Biochemist: A phenylalanine on one of the target's helices sits among several binder side chains, so I'd like to get my bearings there. The target is an adenylate/guanylate cyclase domain-containing protein from a Chloroflexota bacterium, and the design is a 72-residue minibinder.

The target sequence is: MGVLFADVRGYTARTETTSPEDMARLMNRFYAAAIHVLSHHDAVIDKLVGDEVMALFIQGFAGKTYIEKMAASAEDLLRDIGFGKHDPWLPVGIGLDFGRAFVGNVGTAGVKDFTALGDVVNTAARIQGHAQPGQIVMTERVYEVVGSRYPDAPFAELTLKGKREPVPTRIVDLSAAPVAP

The starting binder is: SIGMRKVVEIAKEIIKKNPGKSEEELIELFAKELKKNGYDLEEAKKSEENRIYYILIIKTFPQVFNLYLASR

Modelled complex:
């Protein structure tokens, strides 16, 4: 399973200086972009709450290339926001991992309590916290599949809460330069 | 099997074509439209191997519906 986390940098600070109506309009624009881009790549959106989007890339929906679709959707989402093209309208960072996860009910047996659990979910959530606006932080195991698209992505070992060992990652930055043909 | 791109397209069309209906009424129409497109949600939720796909598909509908409400 592939896991994508997208999160808005500086969300709490923005809520303090932006009207509730303008904030809702901005977040609904983000949710609409996320649903459009992520569903285009056959992702399932697990969470769409506050400043956070969590998407699952499952072989049963996305097919054999679900890891490649995950990386492409992360890139497409940031480009739809404007990174690498024009002034971005939202400071979003993305974290990617893939691995084994439990998918099922947590708490009640209701559909809304159905989610994914596992080390891959926690890792994706924590590495996205190291993504600056316009960055995709991916684990080395994601990069092993998709790295030919990002030959110059710098390496970083991240110390993450609850992890015994540093997590090897690569950083793809769409904010700094236009994509060459 | 059905892809999530198609699932979301169907959800958007059902919501657009049926203004004023409740979320529950729209979910029923959504299930019927998926069946016409070769995916039977009632059969999927009975199958152990397909139950996860049923739950993930039905979980998607409120997300699309809430965006429609916000755009009004």
């Amino acid at each position: 399973m592939g896991v994508l986390f997208a999160d808005v940098r500086g969300y709490t600070a923005r809520t303090e200086t932006t009207s509730p109506e303008d904030m809702a309009r901005l977040m609904n624009r983000f949710y609409a972009a996320a649903i459009h881009v992520l569903s285009h790549h056959d992702a399932v959106i697990d969470k769409l709450v506050g400043d956070e989007v969590m998407a699952l890339f499952i072989q049963g929906f996305a097919g054999k290339t679900y890891i490649e679709k995950m990386a492409a959707s992360a890139e497409d989402l940031l480009r739809d926001i404007g990174f690498g093209k024009h002034d971005p309208w939202l400071p979003v960072g993305i974290g990617l991992d893939f691995g084994r996860a439990f998918v099922g009910n947590v708490g009640t047996a209701g559909v809304k309590d159905f989610t994914a659990l596992g080390d891959v979910v926690n890792t994706a959530a924590r590495i996205q916290g190291h993504a600056q606006p316009g960055q995709i932080v991916m684990t080395e195991r994601v990069y092993e599949v998709v790295g030919s698209r990002y030959p110059d992505a710098p390496f970083a070992e991240l110390t993450l809460k609850g992890k015994r060992e540093p997590v090897p990652t690569r950083i793809v930055d769409l904010s700094a330069a236009p994509v060459a043909p | 099997s059905i892809g999530m791109r198609k699932v979301v397209e169907i959800a958007k069309e059902i919501i657009k074509k049926n203004p004023g209906k409740s979320e529950e009424e729209l979910i029923e129409l959504f299930a019927k439209e998926l069946k016409k497109n070769g995916y039977d949600l009632e059969e999927a939720k009975k199958s152990e191997e397909n139950r996860i796909y049923y739950i993930l598909i039905i979980k998607t509908f409120p997300q699309v519906f809430n965006l429609y409400l916000a755009s009004r």

Structural biologist: That is target F61. Binder helices 1 and 4 meet around it, and helix 4 also runs across the target strands bearing V44, D46 and F114. Every structure and outcome here is a model's prediction, plausible but unverified by measurement.

Biochemist: The first step is Q to A at binder position 63. In which direction does that push binding?

Structural biologist: Steeply downward, in the prediction. Q63, on helix 4, hydrogen-bonds to the backbone of target I45 and rests against I45 and L48. With alanine, the model finds no reliable placement for the binder. A methyl group presumably replaces neither the amide's bond nor its reach.

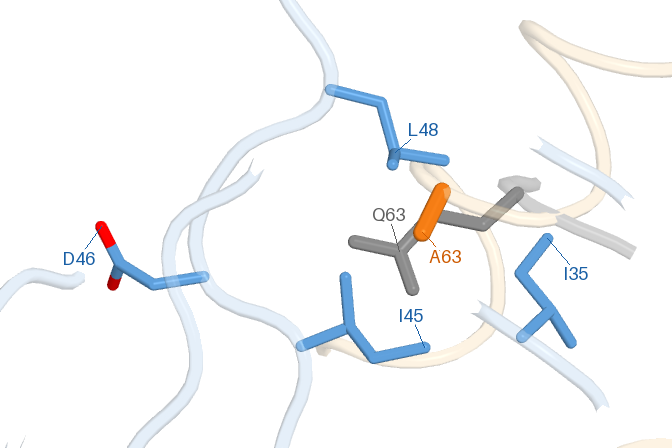
Q to A at position 63, with the old side chain gray, the new one orange, and target I35, I45, D46 and L48 blue. These views use one predicted model apiece and draw its polar contacts as dashes; the text counts only contacts that most of the models share.

Biochemist: Can you tell me whether L to F at position 67 damages the interface?

Structural biologist: Yes, predicted binding suffers badly. Binder L67, farther along helix 4, lies against target Y31, A32 and I35, and the variant has no convincing bound arrangement. Phenylalanine is also hydrophobic, but its rigid ring may be too bulky for that helical surface.

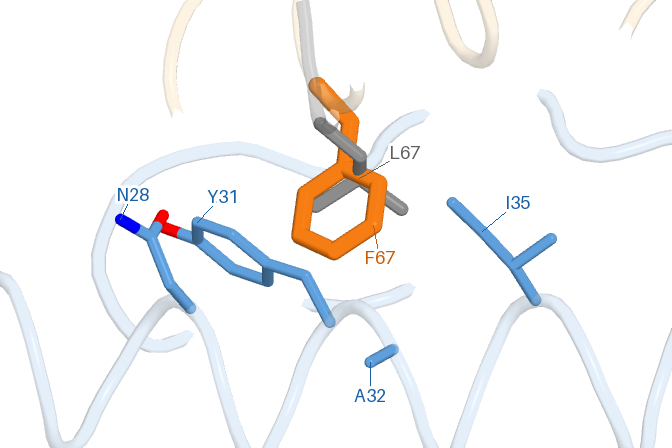
L to F at position 67, beside target N28, Y31, A32 and I35.

Biochemist: If a variant with I to F at position 57 were built, would it beat the best design so far?

Structural biologist: Probably not; it is predicted to fall far short. Binder I57, on helix 4, touches target F61, and the mutation leaves the docking uncertain. Aromatic rings can pair well, but the space here seems to suit a smaller, branched chain.

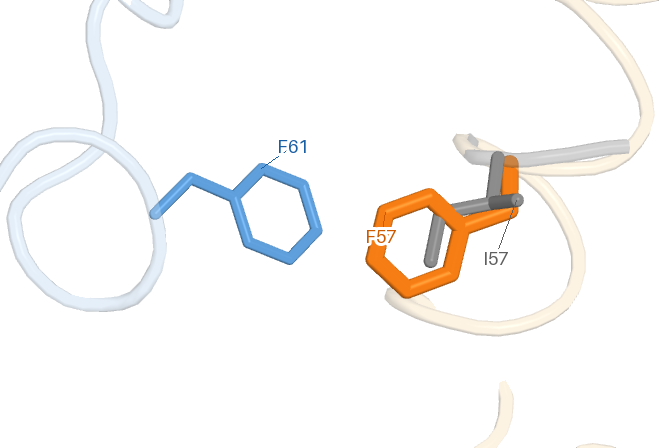
I to F at position 57, with target F61.

Biochemist: What consequence does G to M at position 3 have?

Structural biologist: Predicted binding becomes much weaker. G3, in the binder's opening loop, only grazes target D42 and F61. With methionine, no dependable complex emerges. The loop may need glycine's small size or backbone freedom, though such faint contacts can't settle that.

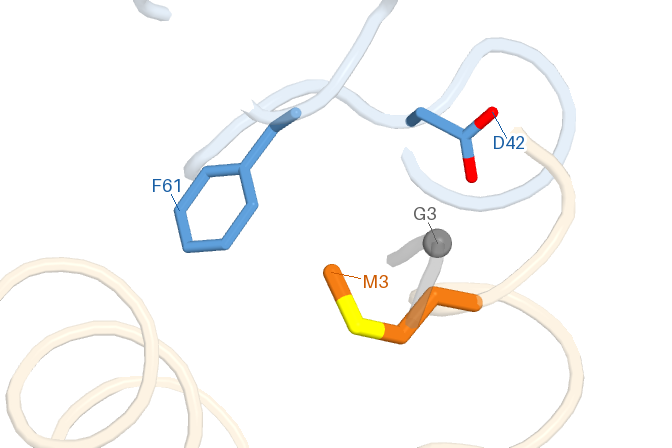
G to M at position 3, near target D42 and F61.

Biochemist: Which way does I to D at position 57 push binding?

Structural biologist: Far downward, by the model's estimate. Isoleucine's contact with target F61 gives way to an uncertain binding mode. Putting a carboxylate against that ring is probably costly. Together with the phenylalanine result, this suggests that both shape and hydrophobicity matter here.

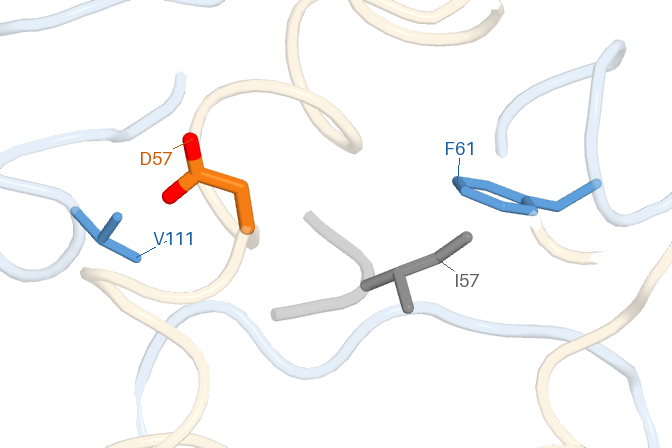
I to D at position 57, with the variant laid onto the earlier design's pose beside target F61 and V111.

Biochemist: Does Y to E at position 53 harm the interface?

Structural biologist: Yes, binding is expected to suffer. Y53, on binder helix 4, covers target G60 and F61. Glutamate still reaches F61 but loses G60, and a charged chain is probably a poorer cover for this patch than a broad ring.

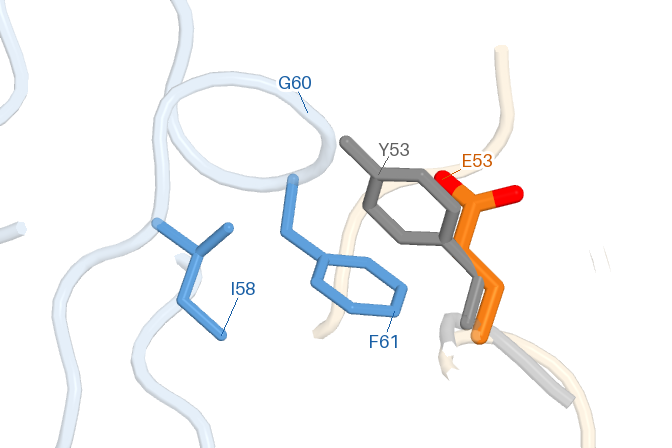
Y to E at position 53, beside target I58, G60 and F61.

Biochemist: Suppose the binder had I to T at position 2. Would it outdo the best design so far?

Structural biologist: Probably not; the prediction puts it far behind. I2, in the binder's opening loop, merely brushes target F61, yet the threonine variant can't be placed with confidence. The contacts don't explain so large a loss.

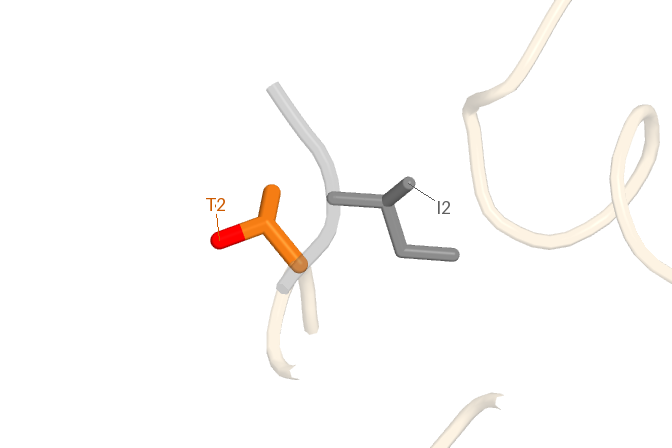
I to T at position 2, with no target residue close enough to draw.

Biochemist: What does R to N at position 5 do to binding?

Structural biologist: It becomes weaker in the model. Binder R5, on helix 1, uses its backbone to hydrogen-bond with target D42 and the backbone of S39, and it leans on H40. Asparagine keeps all of that and adds packing against S39, so lost contacts aren't the explanation. Its lower helix propensity might contribute.

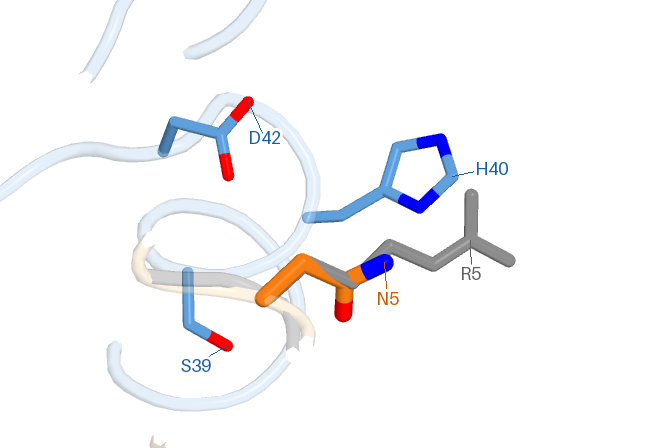
R to N at position 5, with target S39, H40 and D42.

Biochemist: In which direction does I to M at position 52 move binding?

Structural biologist: Upward, according to the prediction. I52, on binder helix 4, contacts target V103, whereas methionine reaches both V103 and F114. Its longer, flexible chain seems better able to span these hydrophobic strand residues. This becomes the best design so far, and M52 is carried forward.

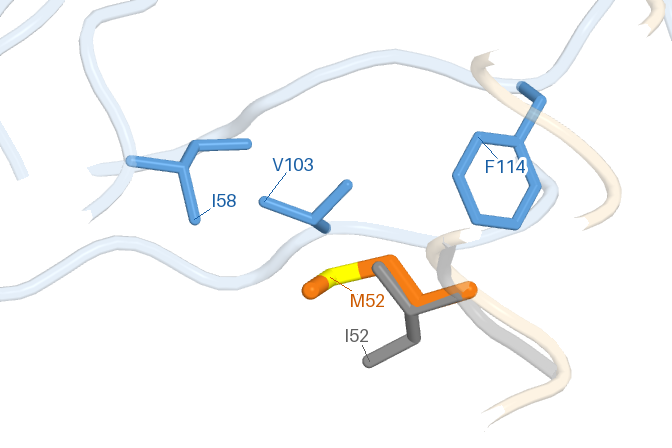
I to M at position 52, near target I58, V103 and F114.

Biochemist: On that background, would K to L at position 59 damage the interface?

Structural biologist: Yes, modelled binding suffers severely. Binder K59, on helix 4, hydrogen-bonds to the backbones of target D46 and F114, forms a salt bridge with D46 and touches V111. Leucine can make none of those polar bonds, which probably explains why the variant lacks a trustworthy fit.

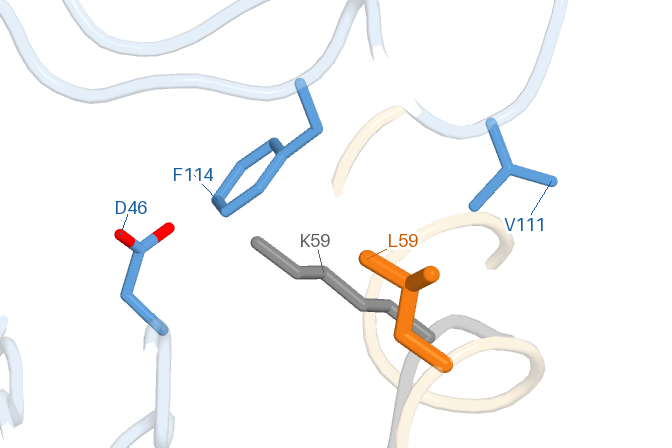
K to L at position 59, with target D46, V111 and F114.

Biochemist: Would a binder with G to A at position 3 beat the best design so far?

Structural biologist: Probably not; it is expected to fall short. Alanine still skims target D42 but loses glycine's faint contact with F61, and binder S1 loses its hydrogen bond to the backbone of target G60. Neither loss is necessarily the cause. With methionine also faring poorly, I infer that this loop prefers glycine.

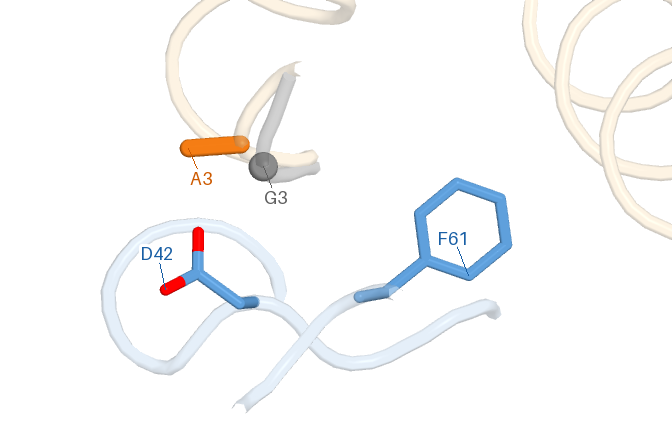
G to A at position 3, beside target D42 and F61.

Biochemist: What follows from L to K at position 56?

Structural biologist: Much weaker predicted binding. Binder L56, on helix 4, nestles among target V44, F61 and F114. With lysine, the model can't settle on a complex, plausibly because burying a charge among those nonpolar side chains is expensive.

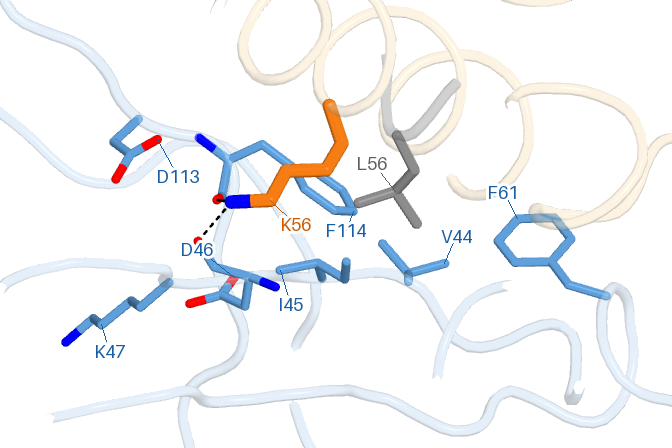
L to K at position 56, among target residues including V44, D46, F61 and F114.

Biochemist: Where does I to A at position 55 push binding?

Structural biologist: Nowhere much; the prediction stays about level. I55, on binder helix 4, touches target V111 and F114, and alanine keeps only F114. Meanwhile, binder Y53 picks up target I58, binder L56 picks up target V103, and binder K59 gains a salt bridge to target D113. Those gains may offset the loss. The best design so far keeps isoleucine.

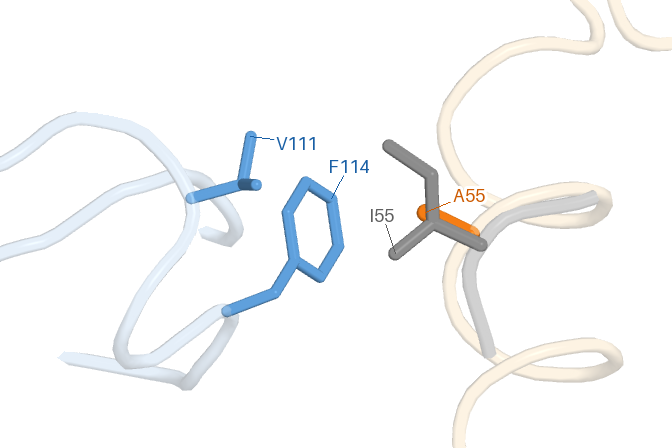
I to A at position 55, with target V111 and F114.

Biochemist: Can you say whether L to A at position 56 hurts the interface?

Structural biologist: Yes, computed binding drops sharply. Alanine retains target V44 and F61 but no longer reaches F114. Binder M52 gains contact with target I58 and binder K59 with target F114, while binder L67 loses target Y31. Taken with the lysine result, this suggests position 56 needs nonpolar bulk.

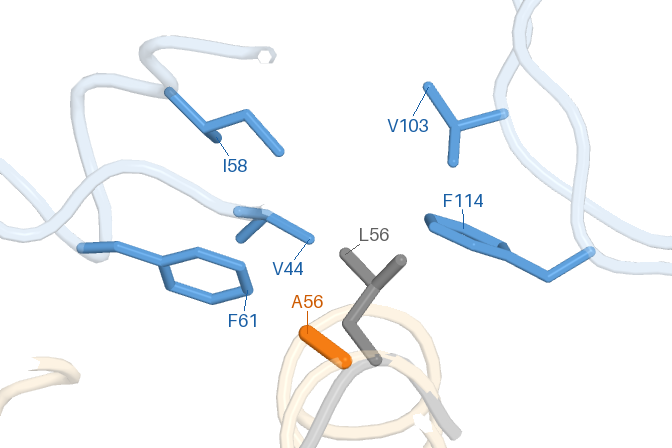
L to A at position 56, among target V44, I58, F61, V103 and F114.

Biochemist: Assuming Y to D at position 53 were built, would it surpass the best design so far?

Structural biologist: Probably not; it trails by a wide margin in the model. Tyrosine's packing over target G60 and F61 is replaced by a doubtful docking. Both acidic replacements fare poorly, which supports the idea that this patch prefers a large, uncharged partner.

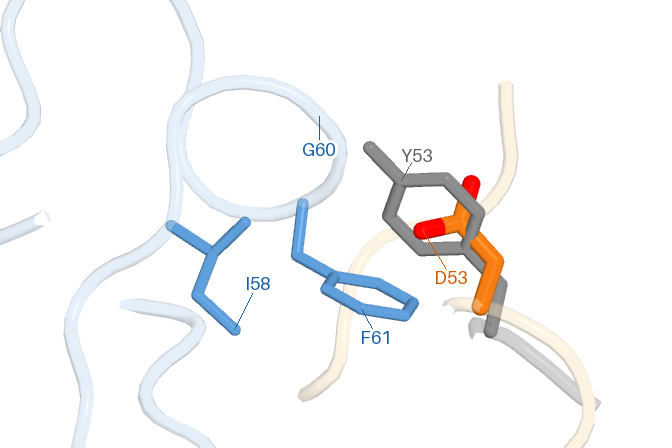
Y to D at position 53, near target I58, G60 and F61.

Biochemist: What consequence does I to E at position 55 have?

Structural biologist: Binding is predicted to become stronger. Glutamate keeps the contact with target F114 and gives up V111, while binder K59 gains a salt bridge to target D113. That bridge also appears with alanine, which brings no improvement, so it can't be the whole explanation. Glutamate might help orient the lysine a helical turn away, but that is conjecture. E55 joins M52 in the best design so far.

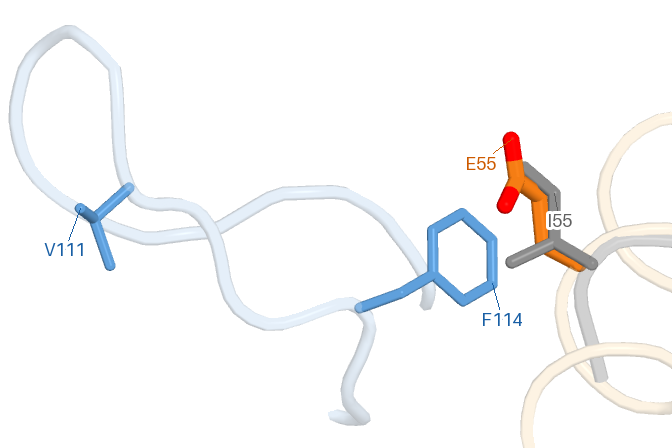
I to E at position 55, beside target V111 and F114.

Biochemist: Which way does R to K at position 5 move binding?

Structural biologist: Neither way; predicted binding is about the same. Lysine preserves the backbone bonds to target S39 and D42 and the contact with H40, although binder S1 loses its bond to target G60. Unlike asparagine, lysine shares arginine's length, charge and comfort in a helix, any of which may matter. R5 stays.

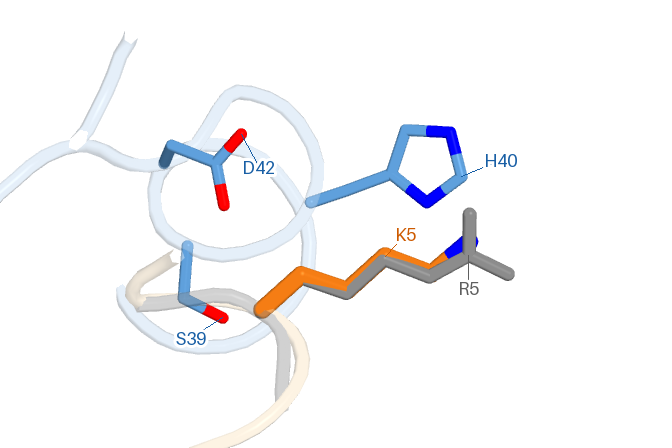
R to K at position 5, near target S39, H40 and D42.

Biochemist: Does E to K at position 13 damage the interface?

Structural biologist: No, binding is expected to hold. Neither residue at this helix 1 position makes lasting contact with the target, which probably explains the tolerance for a charge reversal. The bond from binder S1 to target G60 disappears again, so it seems dispensable. The mutation isn't carried forward.

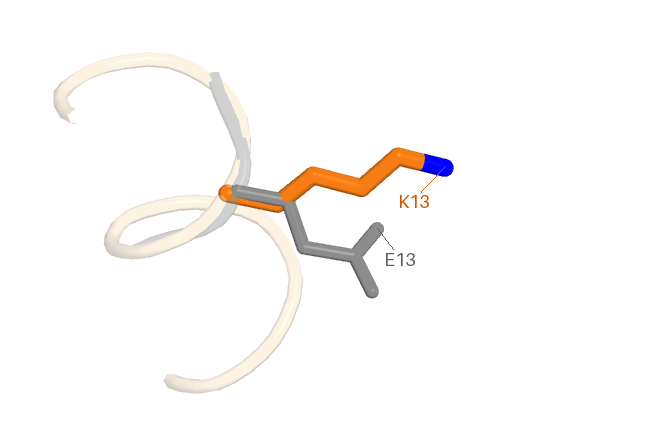
E to K at position 13, with no target residue near enough to show.

Biochemist: Which design comes out best overall?

Structural biologist: The one combining I to M at position 52 with I to E at position 55. It is predicted to bind far better than the starting design, and its interface is modelled with confidence.

Its sequence is: SIGMRKVVEIAKEIIKKNPGKSEEELIELFAKELKKNGYDLEEAKKSEENRMYYELIIKTFPQVFNLYLASR

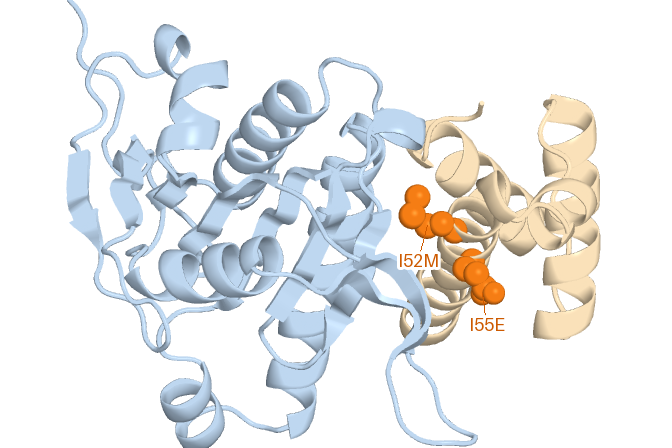
The whole final complex, with the target pale blue, the binder pale orange, and the changed side chains, M52 and E55, as orange spheres.

Biochemist: So what does this target want from a binder?

Structural biologist: The predictions favor a closely fitted hydrophobic face on helix 4. That means leucine at 56 among target V44, F61 and F114, tyrosine at 53 and isoleucine at 57 against F61, methionine at 52 spanning V103 and F114, and leucine at 67 against Y31, A32 and I35.

They also favor polar side chains that reach the target's backbone: glutamine at 63 for I45, and lysine at 59 for D46 and F114, with its charge paired to D46 and D113. Glutamate does best of the residues tried at 55.

Near the binder's N terminus, they favor isoleucine at 2, glycine at 3 and a long, basic residue at 5. Binder M4 and V8 also contact the target, though no step tests them.

The changes they disfavor are charge at 53, 56 or 57, phenylalanine at 57 or 67, a small side chain at 56, added bulk at 3, and loss of the polar groups at 59 and 63.